# Designing a nanobody against a STAS domain-containing protein

The target was a STAS domain-containing protein from Verrucomicrobiota.

Target sequence: MINHDVLDVGNTDGFVWVRLKGKGSFSTSPQLKGFIERSMECGEKRFVIDLGDCPAMDSTFMGTLAGLAMRLSRTEGGQMHLNGVCDRNRQSLQDLGLEDLLEIDPVDSEWRGHVEDVRETLEPLSGEDPNNPDADHLLEAHRTLCEARKENAEKFSTVLDVLEKRVVGE

Starting nanobody, numbered sequentially along the chain: EVQLVESGGGLVQPGGSLTLSCAASGFTIRNYIMAWYRQAPGKKRELVAGITNSGLTGYMDSVKGRFTISRDNAKNSVYLQMNSLRAEDTAVYYCAAASQSDFTKTYWGQGTLVTVSS

A model of the two together, with the target as the first chain:
């Protein structure tokens, strides 16, 4: 795939930093999830998701963030901060009831004011990633959104209907 | 402005076949999950078949093996091939479109009637 939705990563100021350049979508959410999960397995607990160059997010991406944030909330010292959330994306997070789960643009964070310096230290996350995540990933993300706020079930009823009736290679 | 228009419904004998079409206008279906629902009189609207923007398909149990959903993004259209029709398939069939990016709305067509009768 020649998609410029690119993840840059690094570790700075006590945070694991993930910067998304481009749309936050089902195309990038598996790679983001995998990286953060591997980092957690290595003992990392504090993450910044830099969305300063992210003009839009889909529900799979937001559900993926929500699931990781829920996991981090159950970890002592676990934190997930969002940086650079534009008005459109903030509204999308609020519409799904994720504002209490995700710490958006915290004013007192240690990394505030150093964002550009941190960005210069990040490296592309390497590795192949499928363009078409499987139905299980999509389903998990949308179920997580419904767990975060029950009213989301109505918003995603058609999506959930289809994914739950998928032709499993049975 | 945004429209889903179903066609292809009608009267058919048990064991017969029909192809339903759903043409979209006012948006492109490329990034939408597309689905067919049906509603028999006095019953709840139920999912019949769905197809994701990546081509994954799903079917309700009673139609598996008999119905096939497909999409043609170039024609901005979705199809439901219905084979081996049964009296229980009699319903109004609705096309629906749901976006993962614009999740505040699902778009619905007006429906096309399928009657399976001897």

All structures and binding effects described here were computed rather than measured, so they may be mistaken.

## CDR2 and the target's C-terminal segment

The first variant carried Tyr59Arg in the binder's CDR2, where the tyrosine had only grazed target Lys165. The prediction was a probable improvement in binding. Arg59 formed a main-chain hydrogen bond with the backbone of Lys165 and rested against target Val167, which suggested that this stretch of CDR2 now lay more closely along the target's tail. The variant became the parent sequence, the basis for further replacements and comparisons.

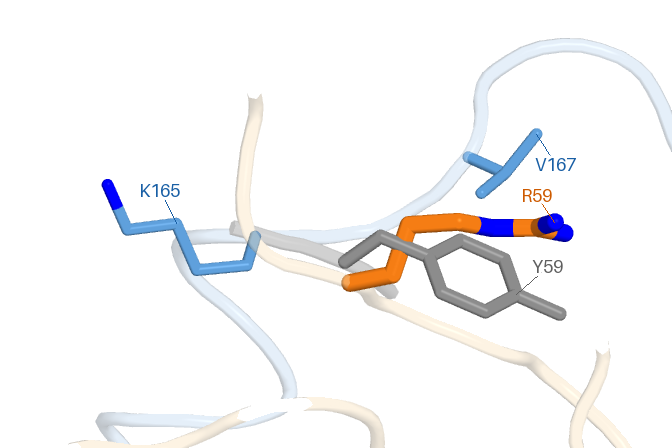
Tyr59Arg beside target Lys165 and Val167, with the old side chain gray, the new one orange and target residues blue. Only one of the repeated predictions is pictured each time, with dashes for its possible hydrogen bonds; the text goes by what most predictions agree on, which may be fewer bonds.

Gly58Trp and Ser101Phe were made together. Binder Gly58 had lightly touched target Val162, Lys165, Arg166 and Val167, while Ser101 in CDR3 had leaned on target Asp58. The variant was predicted to underperform the parent sequence by a wide margin. No reliable bound arrangement emerged, so although crowding by the new rings was plausible, neither could be singled out.

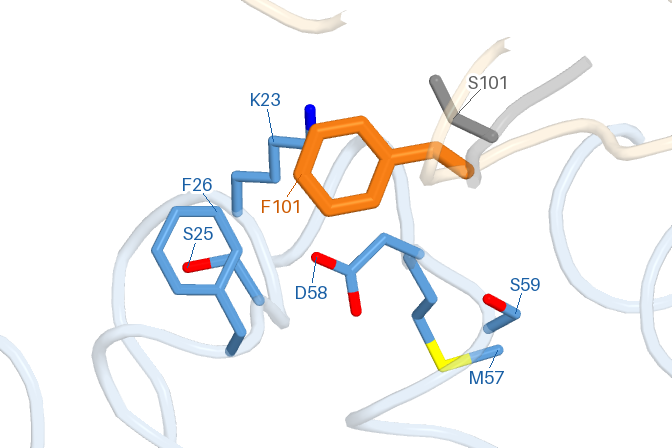
Ser101Phe, laid onto the earlier design's pose, near target Phe26, Asp58 and Ser59.

Gly58Leu changed only the glycine facing target Val162 and Lys165. According to the model, it likely diminished binding severely, and the nanobody could not be placed with confidence. A branched side chain of this size probably did not fit where the two chains ran close together.

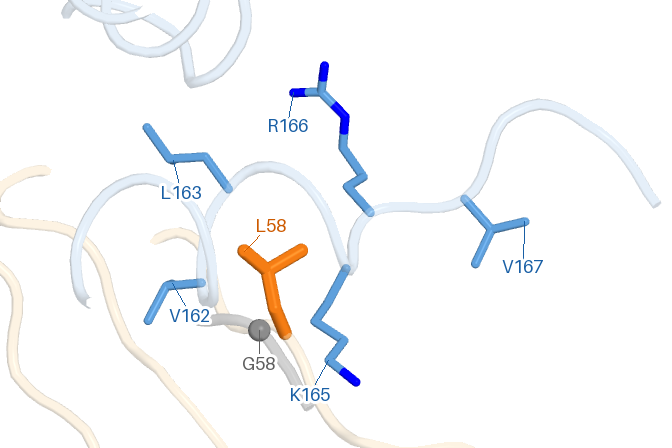
Gly58Leu with target Val162, Lys165, Arg166 and Val167.

Ile51Pro replaced a CDR2 residue that had made only marginal contact with target Val162. Its computed effect was strongly unfavorable, and the structure of the complex was uncertain. Proline restricts the backbone and lacks an amide hydrogen, so it may have distorted the strand leading into CDR2.

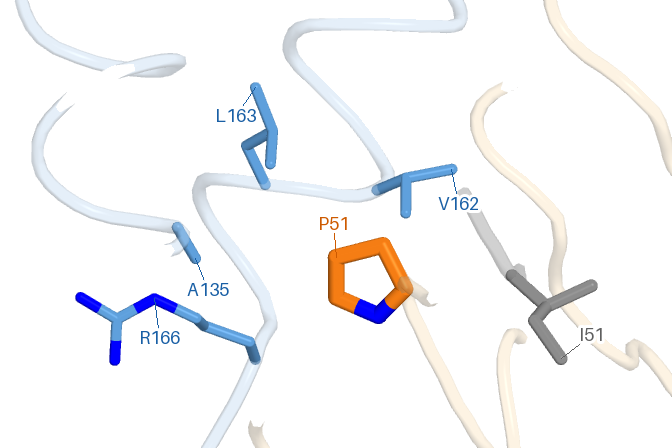
Ile51Pro with target Ala135, Val162, Leu163 and Arg166.

Gly58Glu, at the glycine near target Val162, was paired with Ala98Asp in CDR3, where the alanine had sat against target Thr158. Predicted binding worsened sharply, with no dependable geometry to inspect. Burying a carboxylate is costly, and either replacement could have incurred that cost.

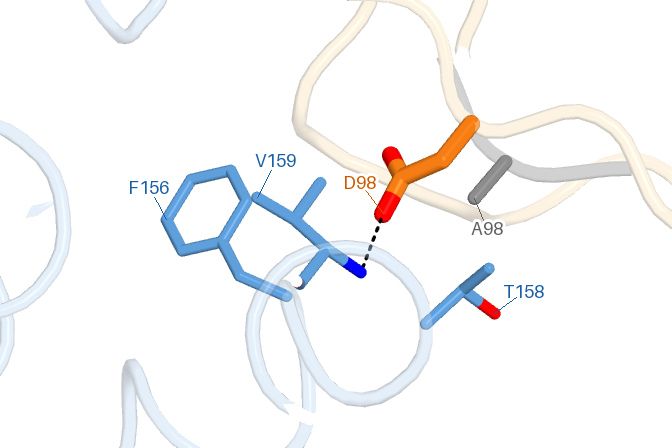
Ala98Asp beside target Phe156, Thr158 and Val159.

The next variant combined Gly50Ser and Leu56Met in CDR2. Gly50 had brushed target Val162, and Leu56 had rested on target Ala135. In simulations, the variant bound far less favorably than the parent sequence and had no well-defined placement. Position 50 may have lacked room for a side chain, but the methionine could also have been responsible.

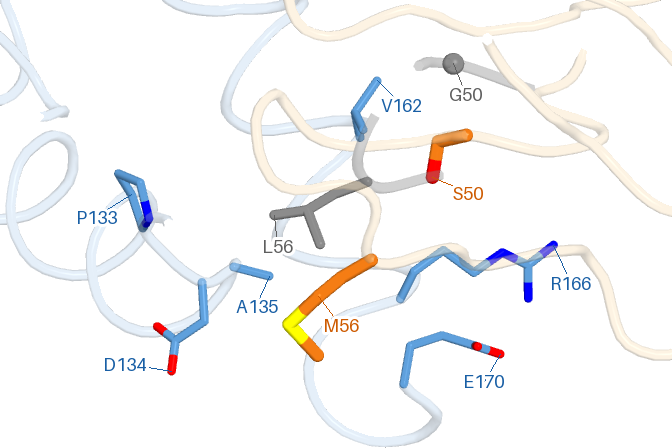
Leu56Met and Gly50Ser with target Pro133, Ala135, Val162 and Arg166.

## Around target Phe26 and Thr158

Ile51Arg and Ser54Phe were introduced into a parent sequence that still carried only Tyr59Arg. Ile51 had just reached target Val162, and Ser54 had skimmed target Phe26 and Asn132. The pair was computed to be a probable improvement. Phe54 packed against target Phe26 and Leu138, while Arg51 made no persistent contact and binder Asn53 lost its packing on Phe26. Covering a hydrophobic patch with a ring was the more obvious explanation, although neither replacement was tried alone. Both were carried forward.

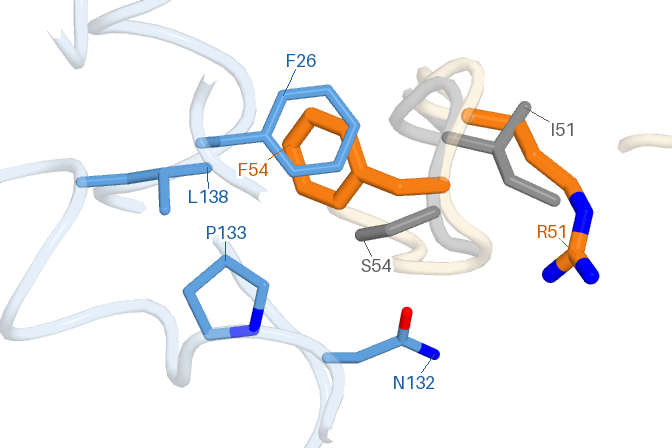
Ser54Phe and Ile51Arg with target Phe26, Asn132, Pro133 and Leu138.

Ala98His and Ser101His altered CDR3, where Ala98 lay against target Thr158 and Ser101 now only grazed target Asp58. The modelled binder underperformed the parent sequence. His98 touched target Phe156, Thr158 and Val159, and binder Gln100 gained a hydrogen bond to target Ser59. However, binder Ile33 and Arg59 lost their packing on target Val162 and Val167, respectively. The larger residue at 98 may have wedged the surfaces apart, though His101 could have contributed.

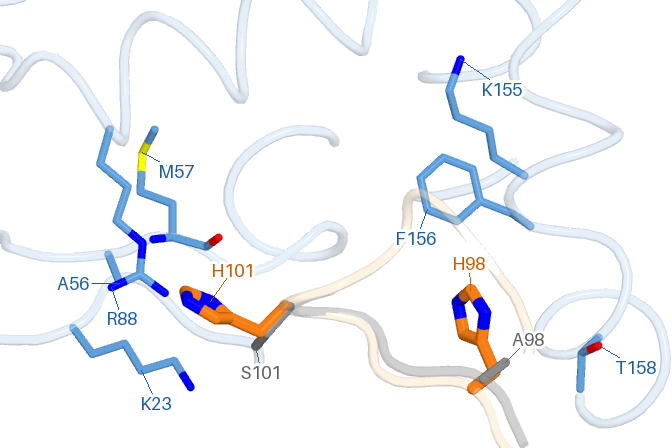
Ala98His and Ser101His with target Met57, Arg88, Phe156 and Thr158.

Gln100Leu replaced a CDR3 glutamine that had hydrogen-bonded to target Thr60, leaned on target His142 and shared a backbone hydrogen bond with target Ser59. The model indicated that it likely enhanced binding. Leu100 kept main-chain bonding to Ser59 and packed against target Phe26 and Val159. In these largely nonpolar surroundings, hydrophobic contact apparently outweighed the lost bond to Thr60. Leu100 joined the parent sequence.

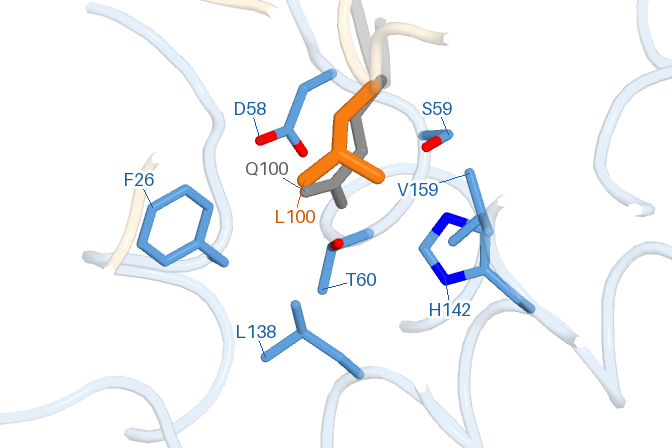
Gln100Leu among target Phe26, Ser59, Thr60, His142 and Val159.

## Binder position 58 and the CDR3 contacts

Gly58Ala added a methyl group to the binder glycine lying loosely against target Val162 and Lys165 through Val167. It had essentially no predicted effect and was not retained. Ala58 packed against Val162 and Lys165, so a methyl evidently fitted, but the added contact brought no clear benefit.

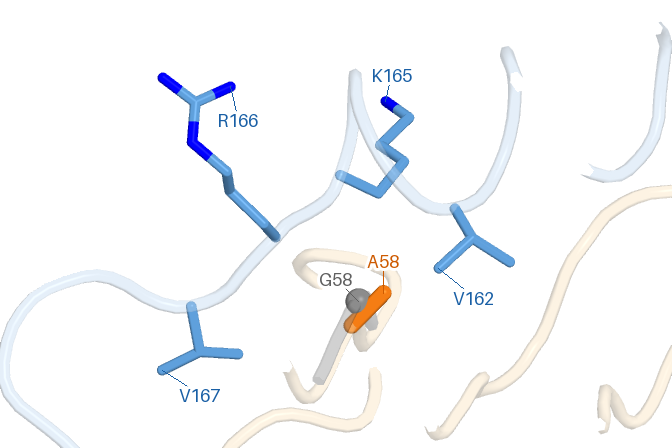
Gly58Ala beside target Val162, Lys165, Arg166 and Val167.

Phe103Asp replaced the CDR3 ring that had nestled among target Met62, Ser92, Leu96 and Phe156. Computed binding worsened. Asp103 found no steady partner, and binder Phe54 lost its packing on target Phe26. Binder Asp102 gained a salt bridge with target Arg88, and binder Leu56 reached target Leu163 and Arg166, but these additions seemingly could not make up for an emptied hydrophobic pocket.

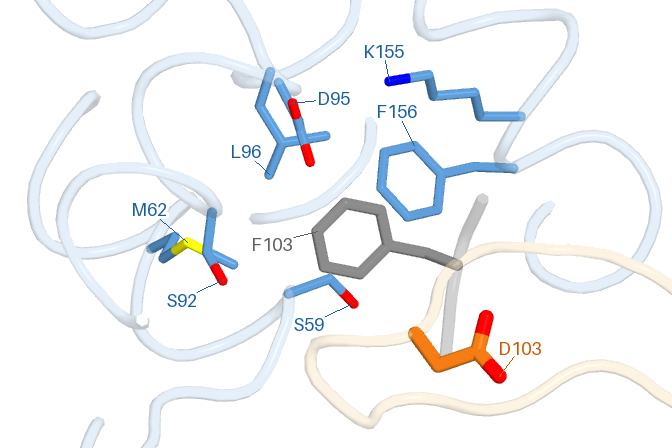
Phe103Asp with target Met62, Ser92, Leu96 and Phe156.

Leu100Met exchanged the binder leucine resting on target Phe26 and Val159 for a longer, more flexible residue. In the simulated complex, this variant bound about as favorably as the parent sequence. Met100 preserved those contacts and the backbone bonds to target Ser59, and also reached target Leu138 and His142. The cost of ordering methionine may have offset its wider reach. Leucine stayed.

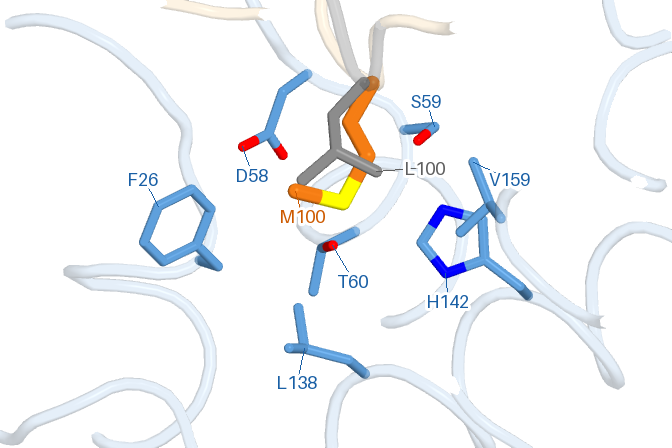
Leu100Met among target Phe26, Ser59, Leu138, His142 and Val159.

Phe54Val was combined with Gly58Glu. Binder Phe54 had covered target Phe26, Pro133 and Leu138, and Gly58 had lain near target Val162 and Lys165. The prediction was a probable impairment, and a large one, with no trustworthy structure for the complex. Both variants containing Glu58 had now fared very poorly, which cast suspicion on it, although losing the ring at 54 might also have mattered.

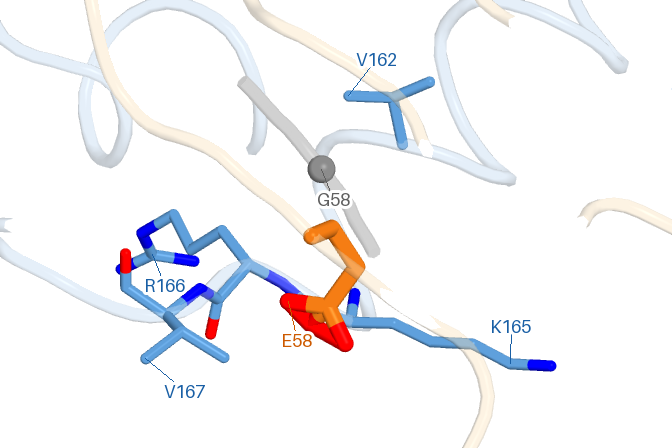
Gly58Glu with target Val162, Lys165, Arg166 and Val167.

Gly58Lys put a long, positively charged side chain at the same lightly contacting glycine. This binder was predicted to fall short of the parent sequence. Lys58 touched target Val162 and hydrogen-bonded to the backbone of target Asp161 and Glu164, while binder Asp61 gained a salt bridge with target Arg166. Yet two backbone bonds disappeared, from binder Thr57 to target Val167 and from binder Arg59 to target Lys165, as did the packing of binder Leu47 on Lys165. The flexible lysine seemed to find room only by disrupting the pairing of the chains.

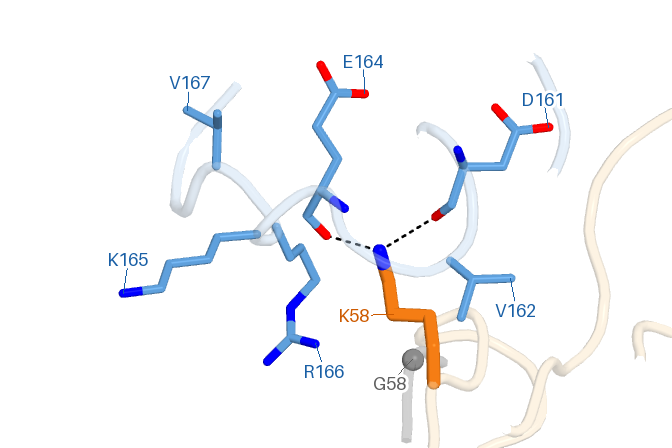
Gly58Lys with target Asp161, Val162, Glu164 and Lys165.

Gly58Ala returned alongside Thr106His. Gly58 still brushed target Val162 and its neighbors, and Thr106 in CDR3 had made slight contact with target Lys155 and Thr158. By the model's account, the pair likely strengthened binding. Ala58 packed as before, while His106 hydrogen-bonded to the Lys155 backbone and both bonded to and rested on Thr158.

Elsewhere, binder Leu56 shifted from target Ala135 to Arg166, and binder Phe103 added target Asp95. Binder Leu100 gained target Leu138 but lost its backbone pairing with target Ser59, and binder Phe54 left target Phe26. Since Gly58Ala alone had been neutral in the same parent sequence, His106 probably supplied the gain, possibly with help from the alanine. Both were kept.

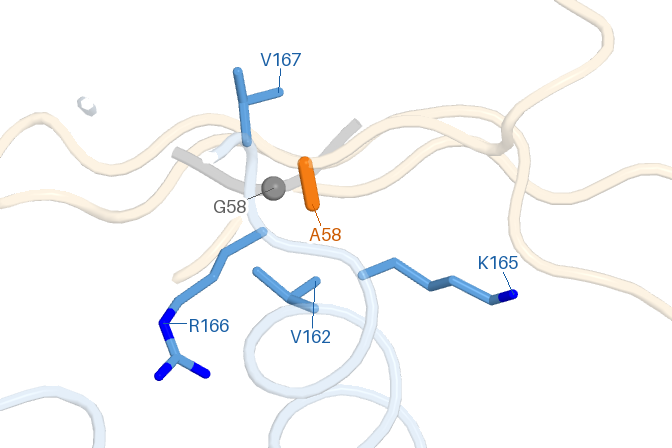
Gly58Ala with target Val162 and Lys165 through Val167.

Phe103Ile placed a smaller hydrophobic residue where the binder's ring had contacted target Met62, Ser92, Asp95, Leu96 and Phe156. The predicted effect was unfavorable. Ile103 retained Leu96 and Phe156 and touched target Ser59, but no longer reached the others. Binder Leu100 regained backbone bonds to Ser59 while losing target Leu138. Hydrophobicity alone appeared insufficient, and the pocket probably needed the breadth of the ring.

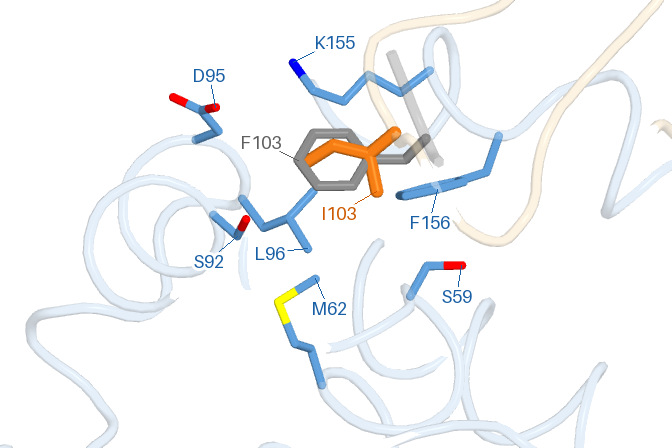
Phe103Ile among target Ser59, Met62, Ser92, Leu96 and Phe156.

## Along the CDR2 loop

Thr57Trp changed a binder residue whose backbone had hydrogen-bonded to that of target Val167. Modelled binding worsened. Trp57 kept that bond and added packing on Val167, but binder Arg59 lost its backbone bond to target Lys165. Binder Leu56 also moved from target Arg166 back to Ala135, and binder Leu100 lost target Leu138. The bulky indole may have gained its local contact by displacing the loop.

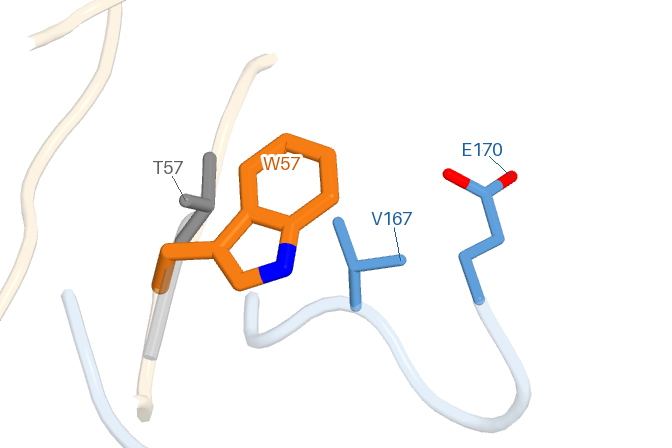
Thr57Trp beside target Val167 and Glu170.

Gly50Met and Phe54Leu replaced the binder glycine that grazed target Val162 and the ring lying on target Pro133 and Leu138. In simulations, the variant bound much less favorably than the parent sequence, and no credible complex was obtained. Both variants that enlarged Gly50 had suffered heavily, consistent with a lack of space there, but each had included another replacement.

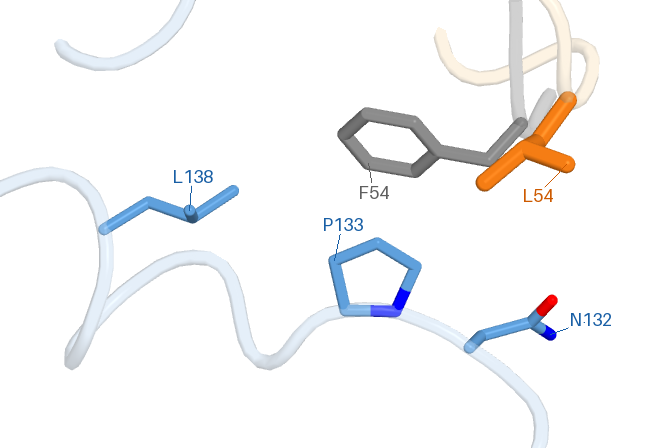
Phe54Leu, laid onto the earlier design's pose, with target Asn132, Pro133 and Leu138.

## The whole interface

The best design carried Ile51Arg, Ser54Phe, Gly58Ala, Tyr59Arg, Gln100Leu and Thr106His. It was predicted to bind far better than the starting nanobody, with a confidently modelled interface.

Final sequence: EVQLVESGGGLVQPGGSLTLSCAASGFTIRNYIMAWYRQAPGKKRELVAGRTNFGLTARMDSVKGRFTISRDNAKNSVYLQMNSLRAEDTAVYYCAAASLSDFTKHYWGQGTLVTVSS

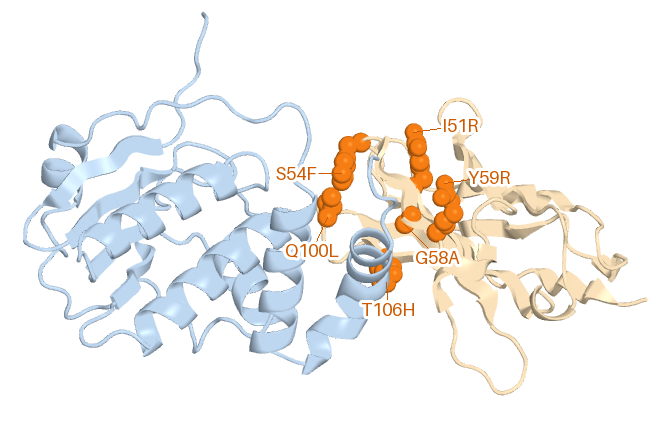
The final complex, with the target pale blue, the binder pale orange and side chains that differ from the start as orange spheres.

The predictions favored a binder that closely followed the target's C-terminal helix and tail. Binder Ile33, Leu47 and Ala98 supplied nonpolar packing between target Thr158 and Lys165, while binder Tyr37 hydrogen-bonded to target Thr158 and Asp161, and binder His106 to target Lys155 and Thr158. Thr57 and Arg59 paired the binder's backbone with the target's, with only glycine or alanine well tolerated between them at 58.

They also favored hydrophobic side chains at three binder sites: phenylalanine at 103 for the pocket around target Met62, Leu96 and Phe156, leucine or methionine at 100 near target Val159, and probably phenylalanine at 54 over target Pro133 and Leu138.

The predictions argued against proline at 51, tryptophan at 57, large or charged residues at 58 and removal of the ring at 103. Less certainly, because the replacements came in pairs, they argued against enlarging Gly50 or Ala98. New contacts at 57 or 58 were predicted to be a poor trade when they cost the backbone pairing beside them.